# Binding an exposed strand edge on an OsmC-like protein

An exposed β-strand edge poses a problem of geometry and desolvation: a partner must replace the water on its backbone amides and carbonyls while also fitting the surrounding side chains. On this target, a bacterial OsmC-like protein, the strand carries several acidic residues and lies beside helices with exposed nonpolar groups. All structures and outcomes here came from computational prediction, and none was measured at the bench.

Target sequence: MGKFSNIGDEPAGLLGTDTGMSPTEYIMQALAGCYTATLTMMAAEKGIDLDGIELDLNFDIDLNGFLGLNSTVRKGAKSIRVDVHLTSKTASREELEALVSEMKNTSPIHDTLANPVEMITRLV

Starting binder, 63 residues: GEKVKLNLNLNVDDVDLESEEVQRLLLAGGDILFGDIDSEDSDEEKIKKVKKIIKDYDKEQSQ

Folding the sequences together gives this model.
């Protein structure tokens, strides 16, 4: 019987790798957790049996912007790239590709990171 | 099972890692990217660790 662990939308420590993580790593963990939870939910809805989920996240940043050396280069990530590896004894490649496409349209963390969010910060 | 890999991909083109300015900026803000580098280390040791992290990450990107 195949089993897989879900990354819930709970604290980052669900992956057991939380001590000493940088702020950028927390962002990536949040996205990974959301993707895993979304994939698990959608696979269950479609009756797809997932035996494994592996996510390989790349946070692309330019030190020229981050360090303030070049004001025309943004400080934040240029891109976040995610390679998704799914294992299933029963799903076709096409079904798995559709699952990943729908995951991106369903994930609230994906939407939060991919679109501008109003940021309100004040000293109290 | 389940596995998550986190990779920091740095563009360091045109960045002089030997520059005092760059090293000061990395000491001031590097934790945002690289996490808590051992706080008991001297500045020189911290810079060595940061350079190694950048090199190791660049090596992983090449594979």
């Amino acid at each position: 019987m195949g089993k897989f662990s879900n990354i819930g939308d709970e604290p980052a420590g669900l992956l057991g790798t939380d001590t000493g993580m940088s702020p950028t790593e927390y962002i990536m963990q949040a996205l990974a957790g959301c993707y895993t939870a979304t994939l698990t939910m959608m696979a269950a809805e479609k009756g797809i049996d997932l035996d494994g989920i592996e996510l390989d996240l790349n946070f692309d940043i330019d030190l020229n912007g981050f360090l303030g050396l070049n004001s025309t280069v943004r400080k934040g990530a240029k891109s976040i790239r995610v390679d998704v590896h799914l294992t299933s004894k029963t799903a076709s490649r096409e079904e798995l590709e559709a699952l990943v496409s729908e995951m991106k349209n369903t994930s609230p963390i994906h939407d939060t990171l991919a679109n501008p969010v109003e940021m309100i910060t004040r000293l109290v | 099972g389940e596995k998550v890999k986190l990779n920091l991909n740095l563009n360091v083109d045109d960045v002089d890692l030997e520059s005092e300015e760059v090293q000061r900026l990395l000491l001031a803000g590097g934790d945002i990217l690289f996490g808590d580098i051992d706080s008991e280390d001297s500045d020189e040791e911290k810079i060595k660790k940061v350079k190694k992290i950048i090199k190791d990450y660049d090596k992983e990107q090449s594979q």

In the starting model, binder residues 1 to 11 formed a strand paired with the target backbone from Asp51 to Leu63. The binder's first helix rested against target Pro23, Phe66, Leu67 and Leu69. Each design was compared with the parent sequence, meaning the best one up to that point. Mutated residues always belong to the binder, and their contact partners to the target.

## Glu2→Gln + Leu6→Tyr

This design underperformed the starting sequence in silico. Strand residue Leu6 had packed against target Glu25, Met28, Gln29 and Leu57, whereas Tyr6 lay against Gln29, Ala32 and Leu55 and hydrogen-bonded to Thr36. Position 2 traded its hydrogen bond with Thr36 for one with Thr40. The strand pairing slipped, with binder Lys3 now bonding to target Asp51 instead of Leu55. The bulky ring may have forced the slip, though it was not tested alone.

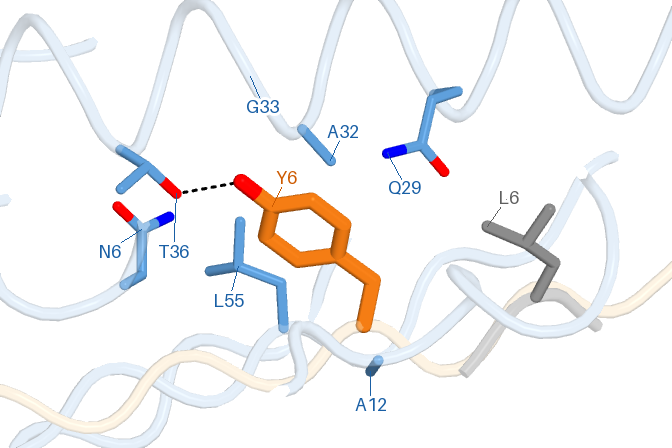
Leu6→Tyr near target Gln29, Ala32, Thr36 and Leu55, with the old binder laid onto the new pose; the old side chain is gray, the new one orange and target residues blue. Dashes in these pictures mark polar contacts in a single prediction; the text goes by what most predictions agree on, which may be fewer bonds.

## Tyr57→Lys

Predicted binding improved, and this became the parent sequence. Neither residue at this position in the second helix touched the target steadily. The pose shifted and binder Asn7 lost its hydrogen bond to target Asp56, which does not account for the gain. Added positive charge might suit an acidic target, but that remained conjecture.

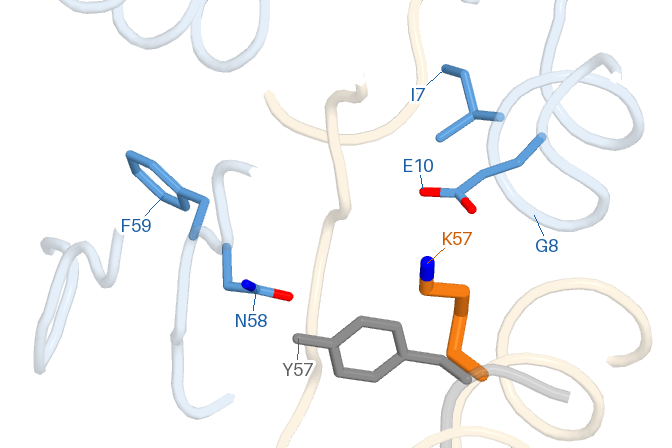
Tyr57→Lys with target Ile7, Glu10, Asn58 and Phe59.

## Leu6→Pro + Gly29→Leu + Ile53→Leu

The model judged this design more likely to bind, and all three mutations were carried forward. In the first helix, Gly29 had only grazed target Phe66, while Leu29 packed against both Phe66 and Leu67. In a shifted pose, Pro6 kept the contacts with Glu25 and Met28 but lost Leu57. Position 53, in the second helix, made no steady contact before or after.

Leucine buries more nonpolar surface than glycine and favors helix formation. Proline lacks an amide hydrogen, but position 6 was not donating one to the target strand. Both arguments are plausible, and the design did not separate the contributions.

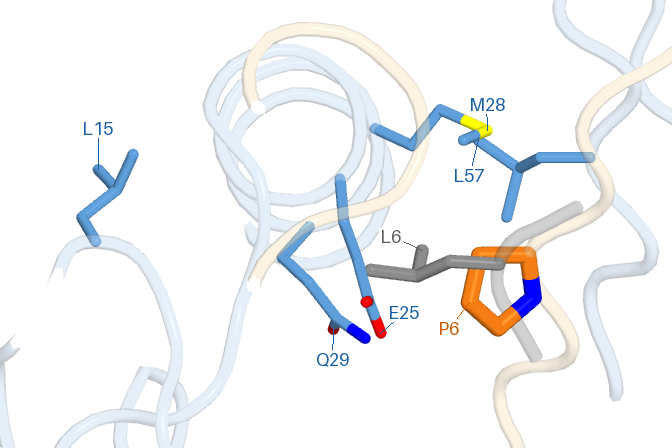
Leu6→Pro with target Glu25, Met28, Gln29 and Leu57.

## Leu8→Glu + Leu33→Asn + Gln63→Arg

This combination was far inferior by the score. Leu8 had brushed target Phe59 and Ile61; Glu8 hydrogen-bonded to Ser22 and Thr24 but sat close to the like charge of Glu25. Asn33, in the first helix, lost leucine's packing on Ile61 and Phe66, and position 63 stayed clear of the target. As the pose moved, binder Ile32 lost its backbone bond to Thr24. Charge repulsion and lost hydrophobic burial could both have contributed.

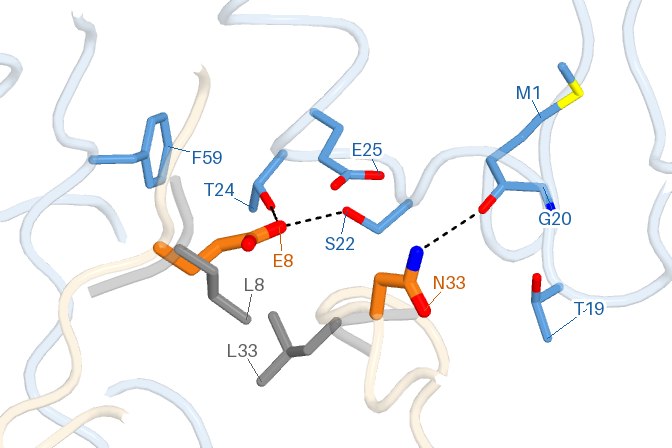
Leu33→Asn and Leu8→Glu with target Ser22, Thr24, Glu25 and Phe59, the old binder laid onto the new pose.

## Asp14→Ile + Ser62→Thr

Predicted binding fell sharply, and the model could not place the binder with confidence. Both residues sat in loops, where Asp14 had only skimmed target Asn64 and Ser62 had no steady partner. Those sparse contacts do not explain so large a loss.

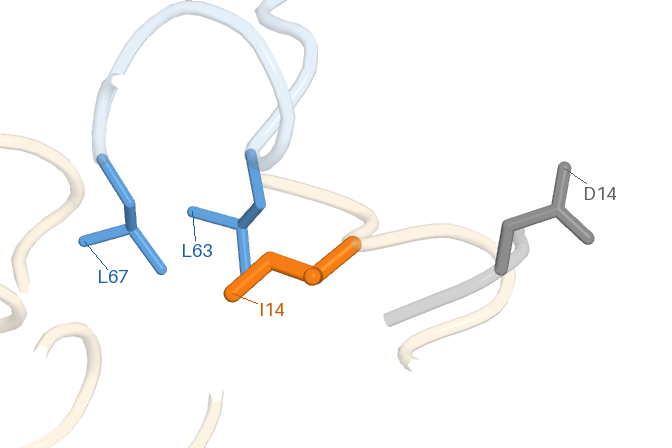
Asp14→Ile near target Leu63 and Leu67, with the variant laid onto the earlier design's pose.

## Glu2→Val + Ile47→Leu

Predicted binding was essentially unchanged, and the parent sequence stayed. Val2 packed on target Thr36 as glutamate had, suggesting that this contact needed no charge. Position 47, in the second helix, remained away from the interface.

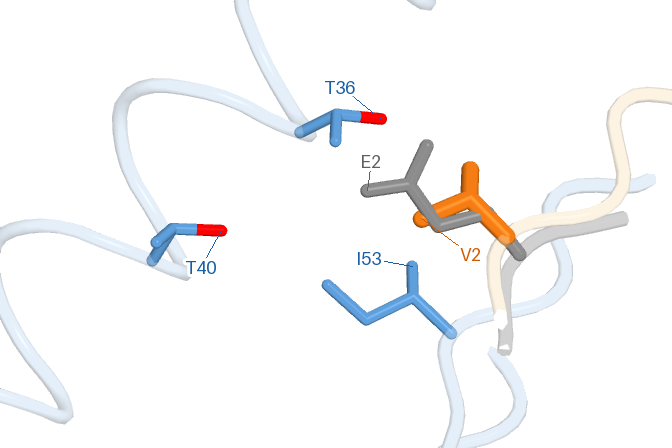
Glu2→Val with target Thr36, Thr40 and Ile53.

## Asn11→Tyr + Ile32→Ser + Ser62→Asp

By the model, this design was less likely to bind. Tyr11 preserved the strand pairing and packed on target Asp60, Asp62 and Lys78, but gave up asparagine's hydrogen bond to Asp62. Ser32, in the first helix, lost isoleucine's backbone bond to Thr24 and only grazed Pro23 and Phe66. Asp62 of the binder made no steady contact. Replacing a nonpolar side chain with a small polar one at position 32 was a plausible cause, though not an isolated one.

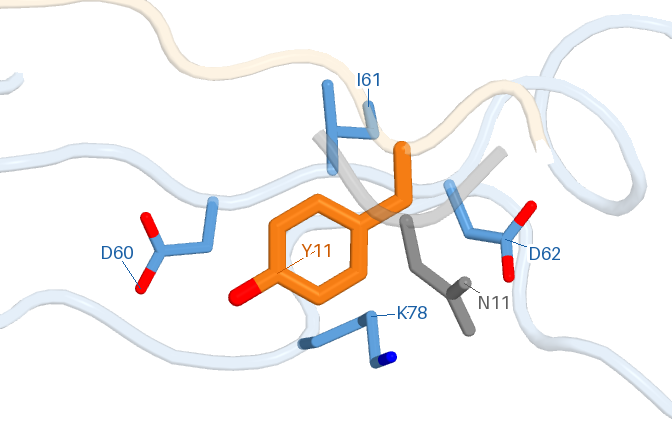
Asn11→Tyr with target Asp60, Ile61, Asp62 and Lys78.

## Asn7→Glu + Leu33→His + Ser62→Asp

The design underperformed badly in silico. Glu7 kept the strand pairing but lost asparagine's packing on target Asn58 and its extra hydrogen bond to the Leu57 backbone. His33 touched Pro23 and Phe66, giving up Ile61 and the backbone bond to Ser22, while neighboring binder Ile32 let go of Thr24 and Phe66. Position 62 again had no partner. The polar ring may have unsettled this end of the helix.

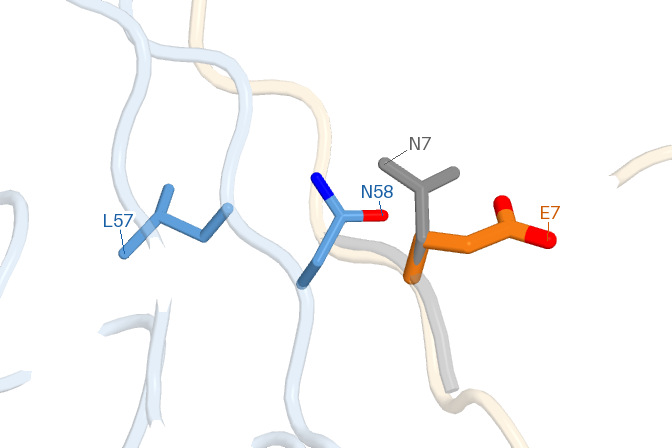
Asn7→Glu with target Leu57 and Asn58.

## Asn7→Met

The model rated this about level with the parent sequence, and it was not kept. Despite a shifted pose, Met7 retained the pairing with target Leu57 and Phe59 and the packing on Asn58. Asparagine's extra hydrogen bond therefore appeared dispensable.

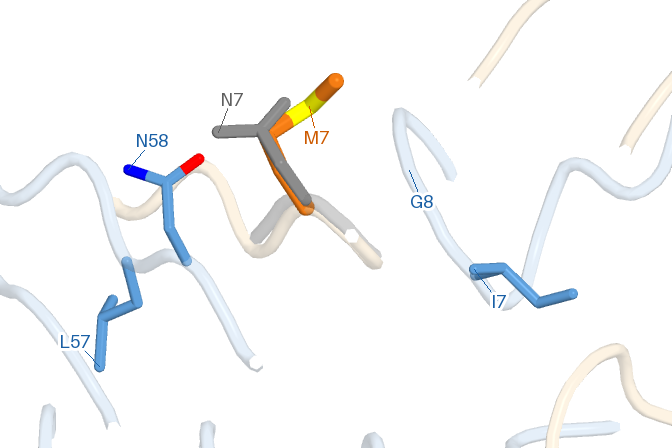
Asn7→Met with target Ile7, Gly8, Leu57 and Asn58.

## Asn11→Leu

Predicted binding hardly moved, leaving the parent sequence in place. Leu11 could not hydrogen-bond to the target Asp62 side chain, but still packed against it and paired with Ile61 and Leu63. An exposed hydrogen bond competes with water, which may explain why its loss cost little.

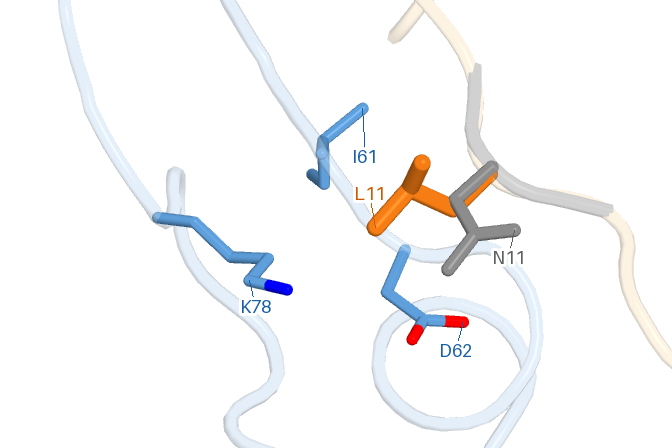
Asn11→Leu with target Ile61, Asp62 and Lys78.

## Asp31→Ser

This design was comparable by the score and was not adopted. Both residues at this first-helix position made only glancing contact with target Ser22 and Pro23. Binder Ile32 lost its packing on Pro23 without an evident penalty.

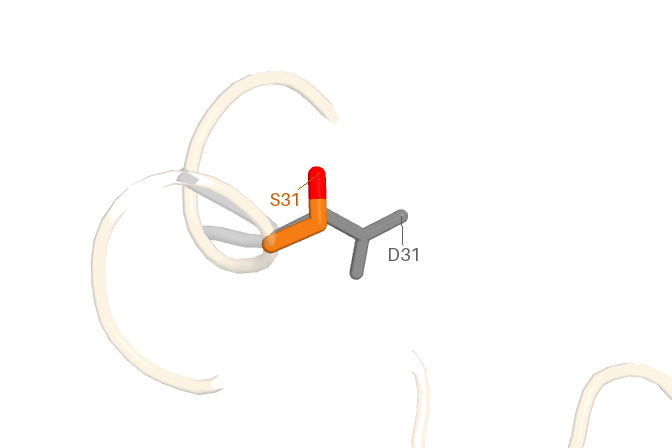
Asp31→Ser, with no target residue close enough to be drawn.

## Leu33→Val

Predicted binding was reduced. Val33 still packed on target Phe66 and made backbone hydrogen bonds to Ser22 and now Thr24, but no longer reached Ile61. This single mutation suggested that leucine's length mattered as well as its hydrophobicity. The asparagine and histidine variants had also lost Ile61.

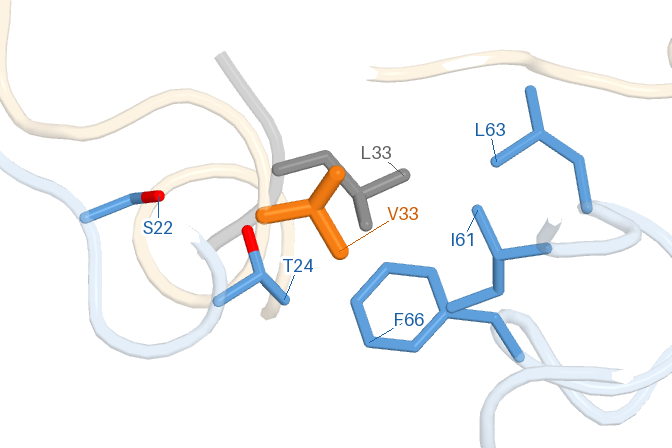
Leu33→Val with target Ser22, Thr24, Ile61 and Phe66.

## Gly1→Phe

The design performed about as well as the parent sequence in silico and was set aside. Phe1 kept the backbone bond to target Ile53 and added packing along Asp51, Gly52 and Ile53, while binder Glu2 gained a hydrogen bond to Thr36. Extra contact at the exposed strand tip seemed to be worth little.

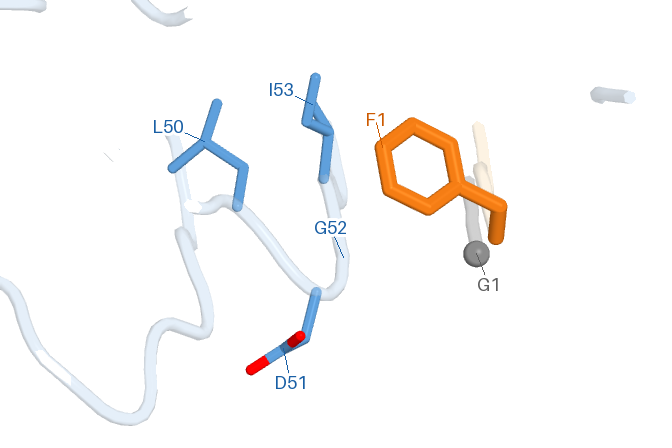
Gly1→Phe with target Leu50, Asp51, Gly52 and Ile53.

## Leu8→Met + Leu25→Ile

The model found this pair much less likely to bind. Met8 packed on target Thr24 and Phe59, where leucine had only brushed Phe59 and Ile61. In the first helix, Ile25 kept Leu67 but lost Leu69, which binder Val15 now touched. β-Branching may have suited the helix poorly, but these modest contact changes did not explain the size of the drop.

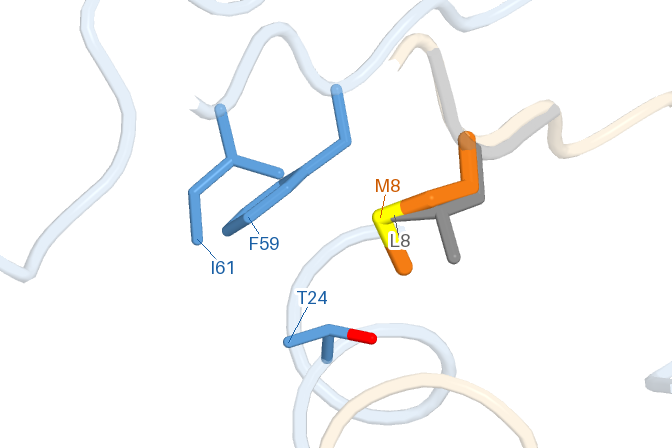
Leu8→Met with target Thr24, Phe59 and Ile61.

## Glu2→Val + Asn7→Asp

This design was superior by the score and became the parent sequence. Val2 still packed on target Thr36. Asp7 kept the pairing with Leu57 and Phe59 while losing the Asn58 packing and the extra bond to Leu57, and binder Ile54 gained contact with Leu63. Val2 had appeared earlier in a neutral design, hinting at a role for Asp7 or the combination. However, Glu7 had shown the same contacts in a much poorer design, so those contacts did not explain the gain.

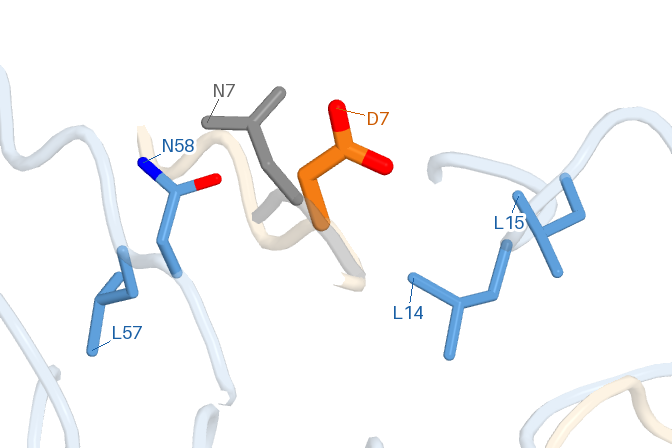
Asn7→Asp with target Leu14, Leu15, Leu57 and Asn58.

## Gly1→Tyr + Leu25→Trp + Ile32→Thr

Predicted binding was greatly reduced. Tyr1 added contacts with target Asp51, Gly52 and Glu54. Thr32 retained the bonds to Thr24 and the packing on Phe66, and also touched Pro23. Trp25, like isoleucine before it, held Leu67 but lost Leu69. That shared loss suggested a preference for leucine's shape, although neither substitution was tested alone.

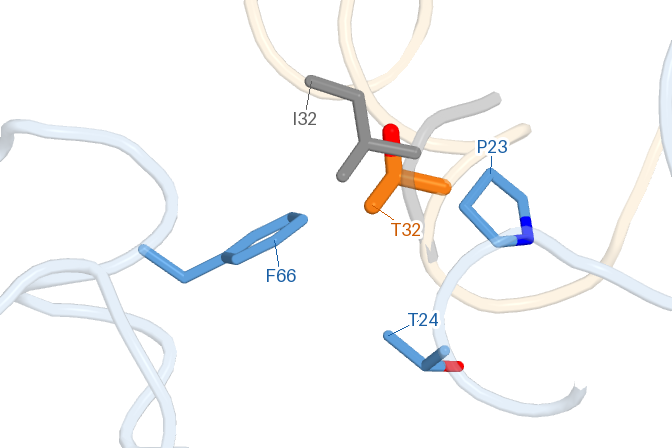
Ile32→Thr with target Pro23, Thr24 and Phe66.

## Lys3→Asn + Lys5→Tyr + Ile32→His

This design underperformed the parent sequence in silico. The strand pairing survived, but Asn3 lost lysine's packing on target Glu54, and Tyr5 packed on Glu54 and Asp56 without the salt bridge to Glu54. His32 kept isoleucine's contacts with Thr24 and Phe66. Removing positive charge beside an acidic strand was a reasonable explanation, though a cost from histidine could not be excluded.

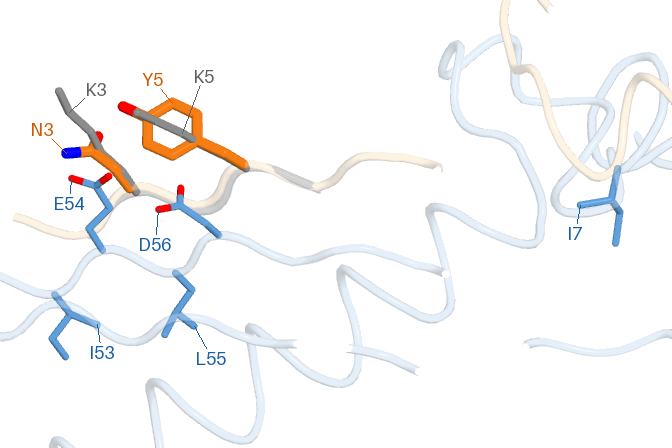
Lys5→Tyr and Lys3→Asn with target Ile53, Glu54, Leu55 and Asp56.

## What the predictions favor for this target

The best design carried Glu2→Val + Leu6→Pro + Asn7→Asp + Gly29→Leu + Ile53→Leu + Tyr57→Lys. It far outperformed the starting sequence in silico, and its interface was predicted with confidence.

Final binder: GVKVKPDLNLNVDDVDLESEEVQRLLLALGDILFGDIDSEDSDEEKIKKVKKLIKDKDKEQSQ

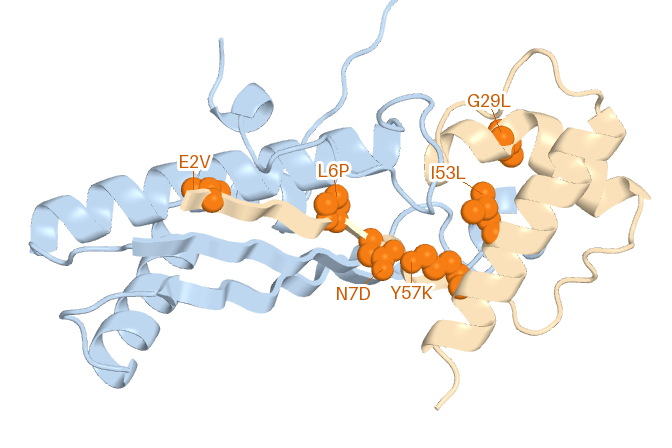
The whole final complex, with the target pale blue, the binder pale orange and side chains that differ from the start shown as orange spheres.

The predictions favored a binder strand held in register, with its odd-numbered residues from 1 to 11 pairing along target Ile53 to Leu63. Positions 1, 7 and 11 tolerated nonpolar replacements, consistent with the backbone doing much of the work there. Lysines at 3 and 5 appeared to suit target Glu54 and Asp56. Facing the target's helices, the best design used compact side chains: Val2 on Thr36, Val4 on Ala32 and Pro6 on Met28.

The other anchor was hydrophobic. Binder Leu25, Leu26, Leu29, Ile32 and Leu33 together covered target Ile61, Phe66, Leu67 and Leu69, with backbone bonds to Ser22 and Thr24 securing the helix end. The clearest side-chain preference was for a leucine at 33, long enough to reach Ile61.

The predictions argued against shortening that residue and, less certainly because the mutations came in groups, against polar residues at 32 or 33, replacing Leu25 or Asp14, tyrosine at 6, and an acid at 8 beside target Glu25.